Designing a minibinder against an Aha1-like domain

The target is the Activator of Hsp90 ATPase homologue 1/2-like C-terminal domain-containing protein from an unclassified Phenylobacterium, or possibly one domain of it.

Target sequence: MTAPTLTHGRFTLERFYPHAVERVFFAHADKDTLYRWRVSGEGFVVHSHELDFREGGREFSGFRYGDGPEMTFAAEYHVIIPNRRIVNTYRMTMGGEPLSVSLLTLDFLPEGGGARLLMTEQGAYFGDPAAVAGREEGMRELLGLLGAELDRTPA

The starting binder, a helical protein of 70 residues: KKKISKSEFLKIFFKELRKVLKRERKKGDKKEMKKALDELRKFMYRNYEVPGAIWKNLITLILEYYARNP

Modelled complex:
Amino acid sequence: MTAPTLTHGRFTLERFYPHAVERVFFAHADKDTLYRWRVSGEGFVVHSHELDFREGGREFSGFRYGDGPEMTFAAEYHVIIPNRRIVNTYRMTMGGEPLSVSLLTLDFLPEGGGARLLMTEQGAYFGDPAAVAGREEGMRELLGLLGAELDRTPA
Amino acid sequence: KKKISKSEFLKIFFKELRKVLKRERKKGDKKEMKKALDELRKFMYRNYEVPGAIWKNLITLILEYYARNP
Repeated sequence: MTAPTLTHGRFTLERFYPHAVERVFFAHADKDTLYRWRVSGEGFVVHSHELDFREGGREFSGFRYGDGPEMTFAAEYHVIIPNRRIVNTYRMTMGGEPLSVSLLTLDFLPEGGGARLLMTEQGAYFGDPAAVAGREEGMRELLGLLGAELDRTPA
Repeated sequence: KKKISKSEFLKIFFKELRKVLKRERKKGDKKEMKKALDELRKFMYRNYEVPGAIWKNLITLILEYYARNP
């Protein structure tokens, strides 16, 4: 078997939330909150979601949609500065095959009573080179879902 | 293109995907499977709006997966 195509990619996303920085950070630190906006979704079957939110801790999700192949997300947290920064590495698989390995950096910046999130991802992506742009577009949509989650659960 | 709900889009997609997989597995030809999956993607995108970027990316990945693992 020849090695699958590998593409390296990097992108930074930025989004303002009219919510206190502690709220935006909490949505990444709290297992149930994170599950609602980032993991669950209409039609997804989530087999497991584990979060040990600490430096050296791990996050894992196993899921599928309909008759689609089983997918996994597995992360390890390397840096956590409360209400300011999260740095993790994560891997994704589909049907047991690697999809990507990434470094993810989140900076949480207080701004006028709200917060600005800077999300930088860089990684190795296996398969179609368009996967990098697909990841960026998907993460941008997820940041919108984060906003919707924050709006539903005001402090 | 038709605007339909995300739920309806995904229901149609997986229904058609099941049909393609069942039909092409009987043939046992990897290149024909890939061709049929590409045709499914074109059909869906020609007829319906894609329900957001997460699913646009996932559909691509799912179809690539089955092209490699018929």

The site on the target includes strand residues F44, F63, Y65, M71, M94 and L99, loops around E42, D67 and D128, and a helical stretch from G134 to L145. The binder meets it mainly with helices 1 and 3. Every structure and binding change here is a computer prediction, not an experimental observation. Each variant is built on the current lead, the best design so far, and compared with it.

Q: What happens when the binder's helix 3 takes W to H at position 55?

A: The result is a predicted gain. W55 lies against the target's F44 and Y65. The smaller H55 gives up F44 but stays against Y65, and it hydrogen-bonds to that tyrosine and to the target's E42 backbone. Binder S7 also gains a backbone hydrogen bond with E42. Histidine can donate and accept hydrogen bonds, which plausibly suits this partly polar spot. This variant becomes the current lead.

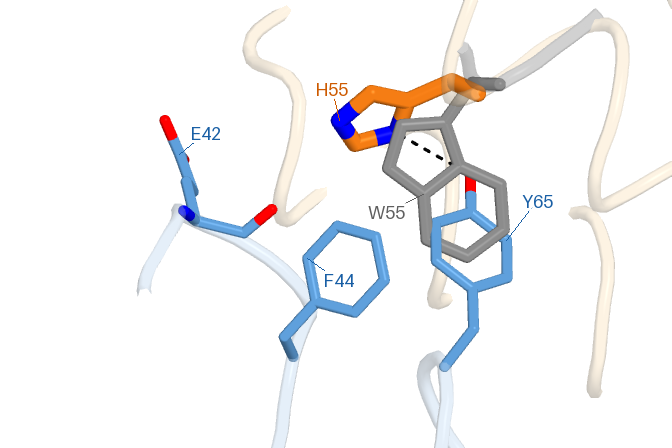
W to H at position 55 beside target E42, F44 and Y65, with the old side chain gray, the new one orange and target residues blue. Throughout, dashed lines are the polar contacts of just the one model drawn; the text follows the consensus of the predictions, so the two can differ.

Q: How do N to H at position 57 and Y to E at position 66, both in helix 3, fare together?

A: They are predicted to be harmless, but no better. N57 touches the target's G134, and H57 extends to A131 and R135 as well. Y66 rests on the target's P69, which E66 only grazes. The changes may offset each other, or neither may matter much. The lead stays.

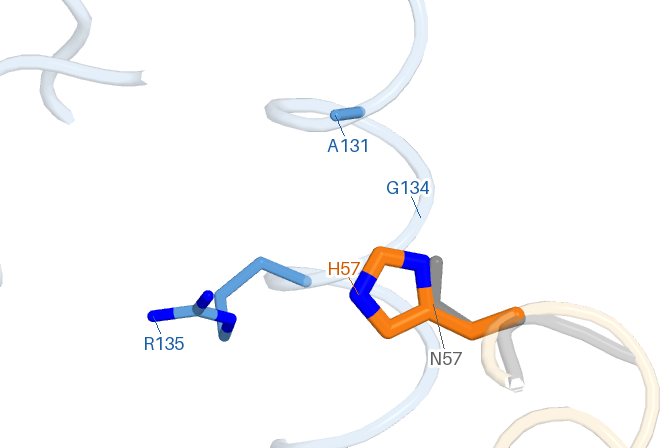
N to H at position 57, with target A131, G134 and R135.

Q: What does I to W at position 62, in helix 3, do?

A: It is expected to reduce affinity sharply. Both side chains contact the target's Y65, P69 and M94. Elsewhere binder E64 gains a hydrogen bond to the target's D128 backbone, but binder A53 and I54 stop nestling against the target's E141 and F44, respectively. The bulky indole probably fits poorly and shifts the helix. The lead keeps I62.

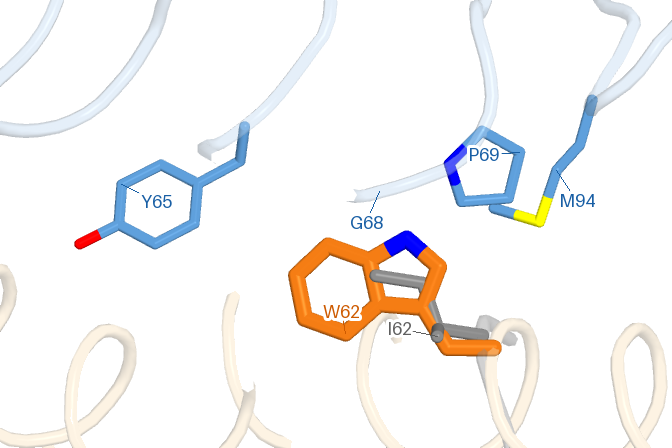
I to W at position 62, with target Y65, G68, P69 and M94.

Q: What about L to R at position 58, on the same helix?

A: The predicted effect is neutral. Like leucine, arginine lies against the target's F44, Y65 and M71, presumably using the hydrocarbon part of its long side chain. Binder I59 gains contact with the target's Y65, while S7 loses its backbone hydrogen bond with E42. The substitution is not kept.

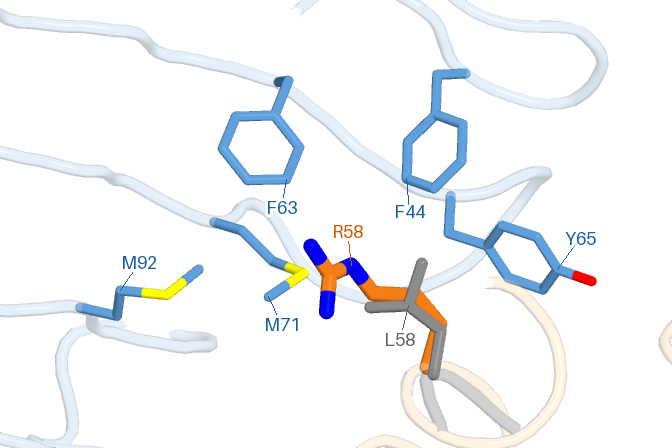
L to R at position 58, with target F44, F63, Y65, M71 and M92.

Q: How does a variant with F to Y at position 14 and H to F at position 55 compare?

A: This pair is expected to hurt. In helix 1, F14 lies along the target from Y65 to G68, and Y14 covers much the same stretch while hydrogen-bonding to its backbone. F55 still touches the target's Y65 but cannot make histidine's side-chain hydrogen bonds. Their loss is a plausible cause, although the substitutions are not tested separately. Neither goes forward.

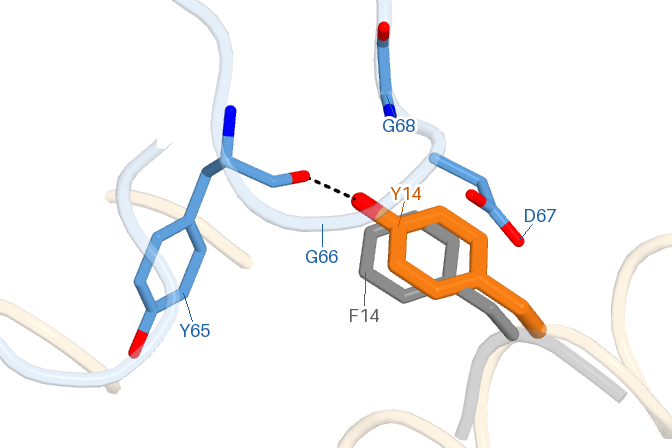
F to Y at position 14, with target Y65, G66, D67 and G68.

Q: What follows from G to A at position 52 and I to T at position 54?

A: A predicted loss follows. Loop position 52 only brushes the target's E141 with either residue. I54, near the start of helix 3, fits among the target's F44, G138, E141 and L142. T54 keeps the backbone hydrogen bond with E141 and adds a side-chain one, but loses that packing. Threonine may be too short and polar here, though A52 could also contribute. The lead is unchanged.

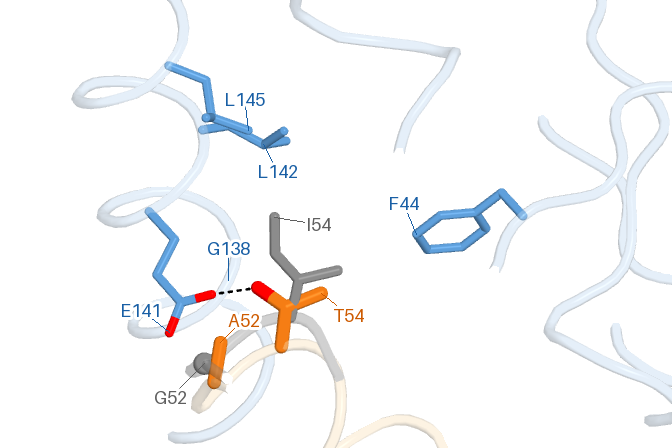
I to T at position 54 and G to A at position 52, with target F44, G138, E141, L142 and L145.

Q: Does R to K at position 41, in helix 2, make a difference?

A: No real change is predicted. Neither residue has a lasting contact with the target, and the positive charge is preserved, so the interface probably feels little. R41 stays.

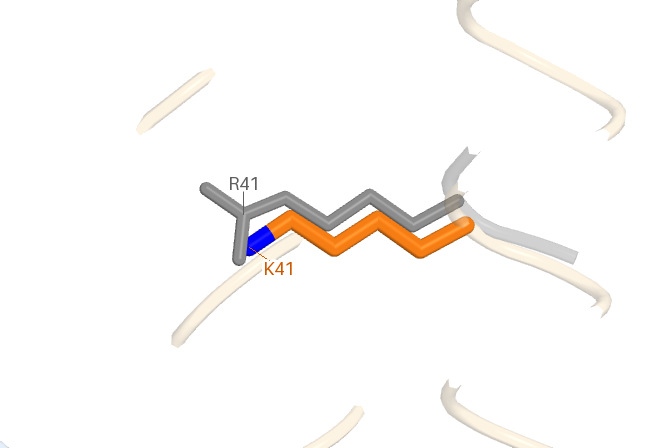
R to K at position 41, with no target residue near enough to draw.

Q: What do L to F at position 58 and T to D at position 60 do in helix 3?

A: Together they are expected to enhance affinity. F58 retains leucine's contacts with the target's F44, Y65 and M71 and also reaches F63, while binder I59 comes against the target's Y65. Position 60 makes no consistent contact before or after. A ring filling out an aromatic cluster is an appealing explanation, but an indirect effect of D60 cannot be excluded. Both substitutions enter the current lead.

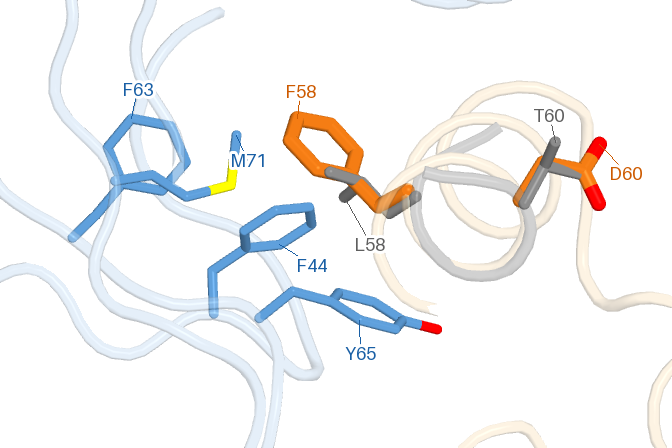
L to F at position 58 and T to D at position 60, with target F44, F63, Y65 and M71.

Q: With D60 in place, what does F to R at position 58 do?

A: Predicted binding stays about level. R58 touches the target's F44, Y65 and M71 but not F63. Binder I54 also loses its backbone hydrogen bond with E141, and binder N57 and I59 lose their contacts. The contacts do not explain why this costs so little, and the result cautions against crediting the earlier gain to phenylalanine alone. The lead retains F58.

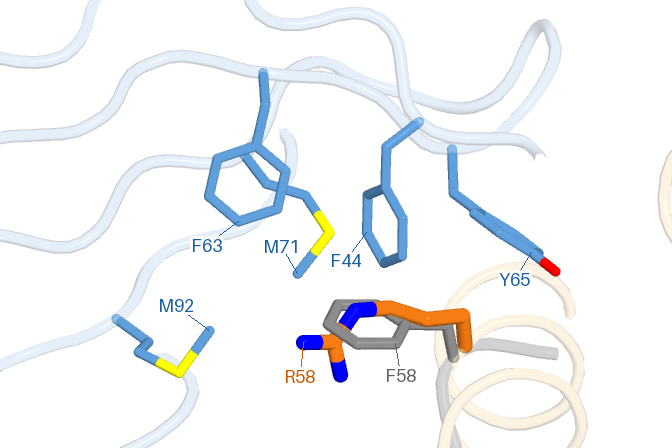
F to R at position 58, with target F44, F63, Y65, M71 and M92.

Q: How do R to K at position 18 and N to Q at position 57 turn out?

A: The pair is expected neither to help nor to hurt. In helix 1, K18 preserves arginine's salt bridge with the target's D67. Q57 still touches the target's G134 and now hydrogen-bonds to R135. That bond may bring little because water competes for such polar groups. Neither substitution is adopted.

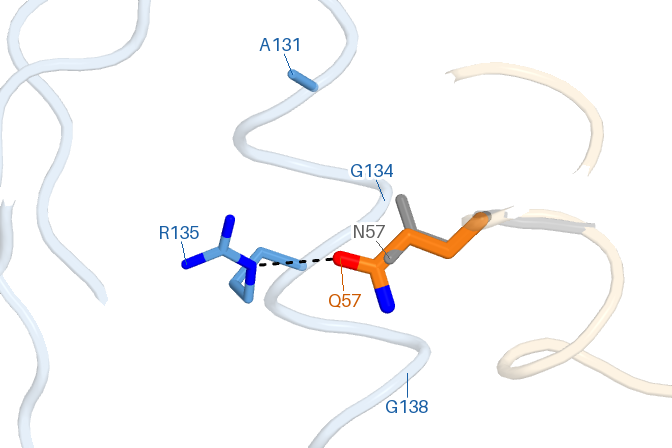
N to Q at position 57, with target A131, G134, R135 and G138.

Q: What comes of F to K at position 14 with R to Y at position 68?

A: The predicted effect is strongly negative, and the binder can no longer be placed reliably on the target. In the lead, F14 covers the target's Y65 to G68, and R68, late in helix 3, forms a salt bridge with the target's E97. Lysine lacks a flat ring to lay against the glycine-rich loop, and tyrosine lacks the charge. Either could contribute, but the new contacts are unknown. The variant is dropped.

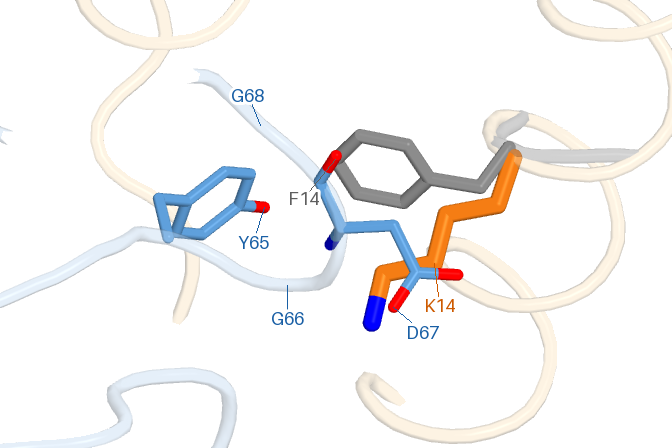
F to K at position 14, with the variant laid onto the earlier design's pose beside target Y65, G66, D67 and G68.

Q: What does R to K at position 68 do on its own?

A: It is predicted to be harmless. K68 loses the salt bridge with the target's E97 and only skims F126 and G127, while binder E64 no longer sits near the target's like-charged D128. The bridge thus seems dispensable, which casts more suspicion on K14 in the previous variant without clearing Y68. The lead keeps R68.

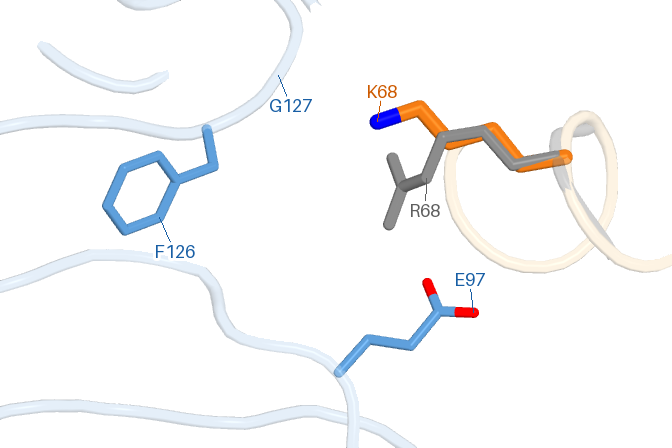
R to K at position 68, with target E97, F126 and G127.

Q: And N to M at position 57?

A: Expected affinity is essentially unchanged. M57 adds the target's R135 to asparagine's contact with G134. Histidine, glutamine and methionine all reach further without a predicted gain in their variants, suggesting a permissive position. N57 remains.

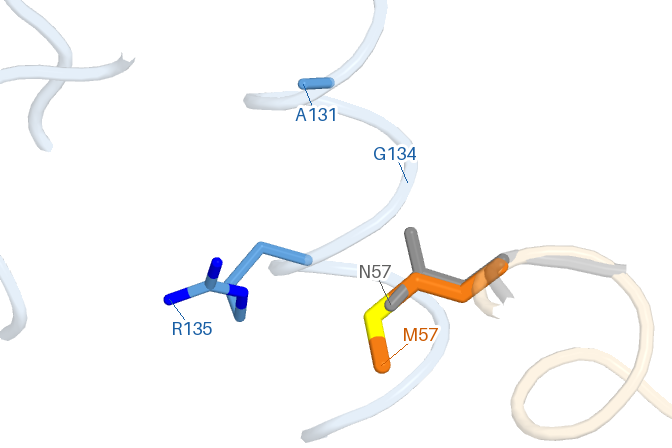
N to M at position 57, with target A131, G134 and R135.

Q: What is the effect of L to N at position 61, in helix 3?

A: It brings a large predicted loss. L61 sits against the target's L99, and N61 touches both L99 and M94. Those nonpolar neighbours offer an amide no good hydrogen-bonding partner, which probably explains the penalty. Binder I54 also loses its F44 contact and its backbone bond with E141, and binder D60 ends up near the target's similarly charged D128. L61 is retained.

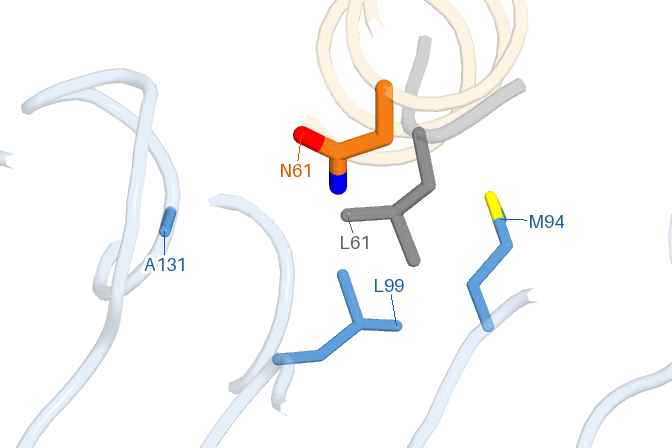
L to N at position 61, with target M94, L99 and A131.

Q: How do P to K at position 51 and I to R at position 54 fare?

A: They are predicted to be helpful. Loop position 51 has no regular target contact either way. R54 keeps isoleucine's contacts with the target's F44, G138, E141 and L142, including the backbone hydrogen bond. Its long chain may supply the packing that threonine lacks, and the added positive charges may suit this acidic site. However, no new salt bridge appears, so the contacts leave the gain unexplained and the credit undivided. Both join the current lead.

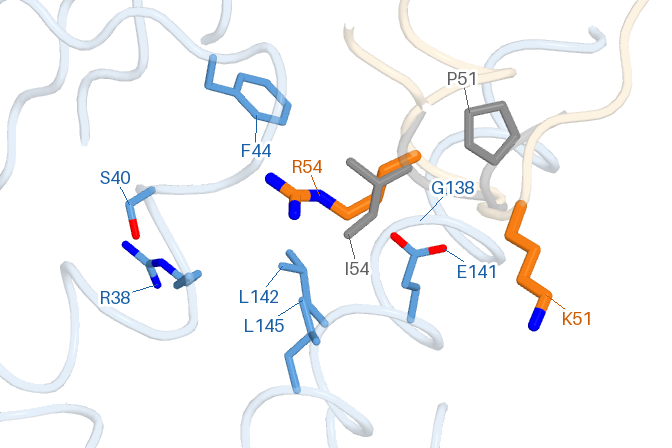
I to R at position 54 and P to K at position 51, with target R38, S40, F44, G138, E141, L142 and L145.

Q: What happens with F to L at position 58 and E to N at position 64?

A: Neither a gain nor a loss is predicted. L58 gives up the target's F63 but keeps F44, Y65 and M71. In helix 3, E64 touches the target's G127 and hydrogen-bonds to the D128 backbone, while N64 bonds to D128 without carrying a like charge. The effects could cancel, or both could be small. The lead stands.

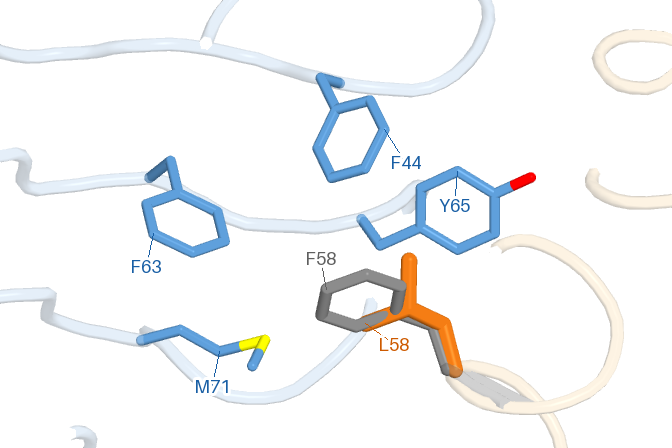
F to L at position 58, with target F44, F63, Y65 and M71.

The best design overall carries P to K at position 51, I to R at position 54, W to H at position 55, L to F at position 58 and T to D at position 60. It is predicted to bind far better than the start, and its interface is modelled with confidence.

Final sequence: KKKISKSEFLKIFFKELRKVLKRERKKGDKKEMKKALDELRKFMYRNYEVKGARHKNFIDLILEYYARNP

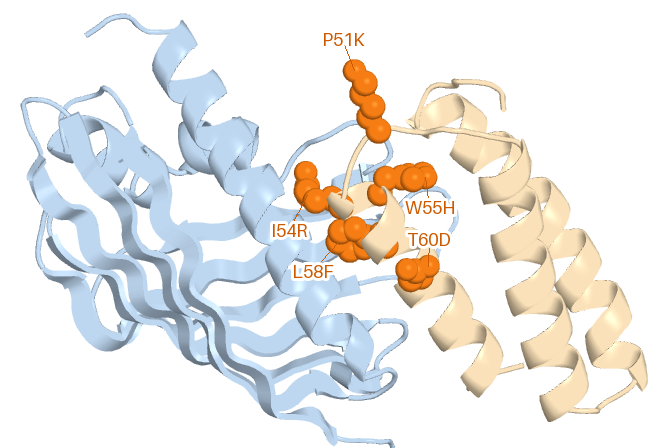
The whole final complex, with the target pale blue, the binder pale orange and side chains that differ from the start as orange spheres.

For this target, the predictions favor a binder whose helix 3 presents medium-sized nonpolar side chains, L61 and I62, to the target's M94, L99 and P69. They favor histidine at binder position 55, hydrogen-bonded to the target's Y65. On evidence from paired substitutions, they also favor a side chain at 54 long enough to reach the target's F44 and L142, and phenylalanine at 14 against the G66 to G68 loop. Position 58 accepts leucine, phenylalanine or arginine, each reaching the target's F44, Y65 and M71. Position 57 is permissive, and lysine can replace arginine at 18, 41 or 68.

The predictions argue most clearly against a small polar residue at 61 and a bulky ring at 62. Threonine at 54, phenylalanine at 55 and lysine at 14 also deserve caution, though each appears only alongside another substitution.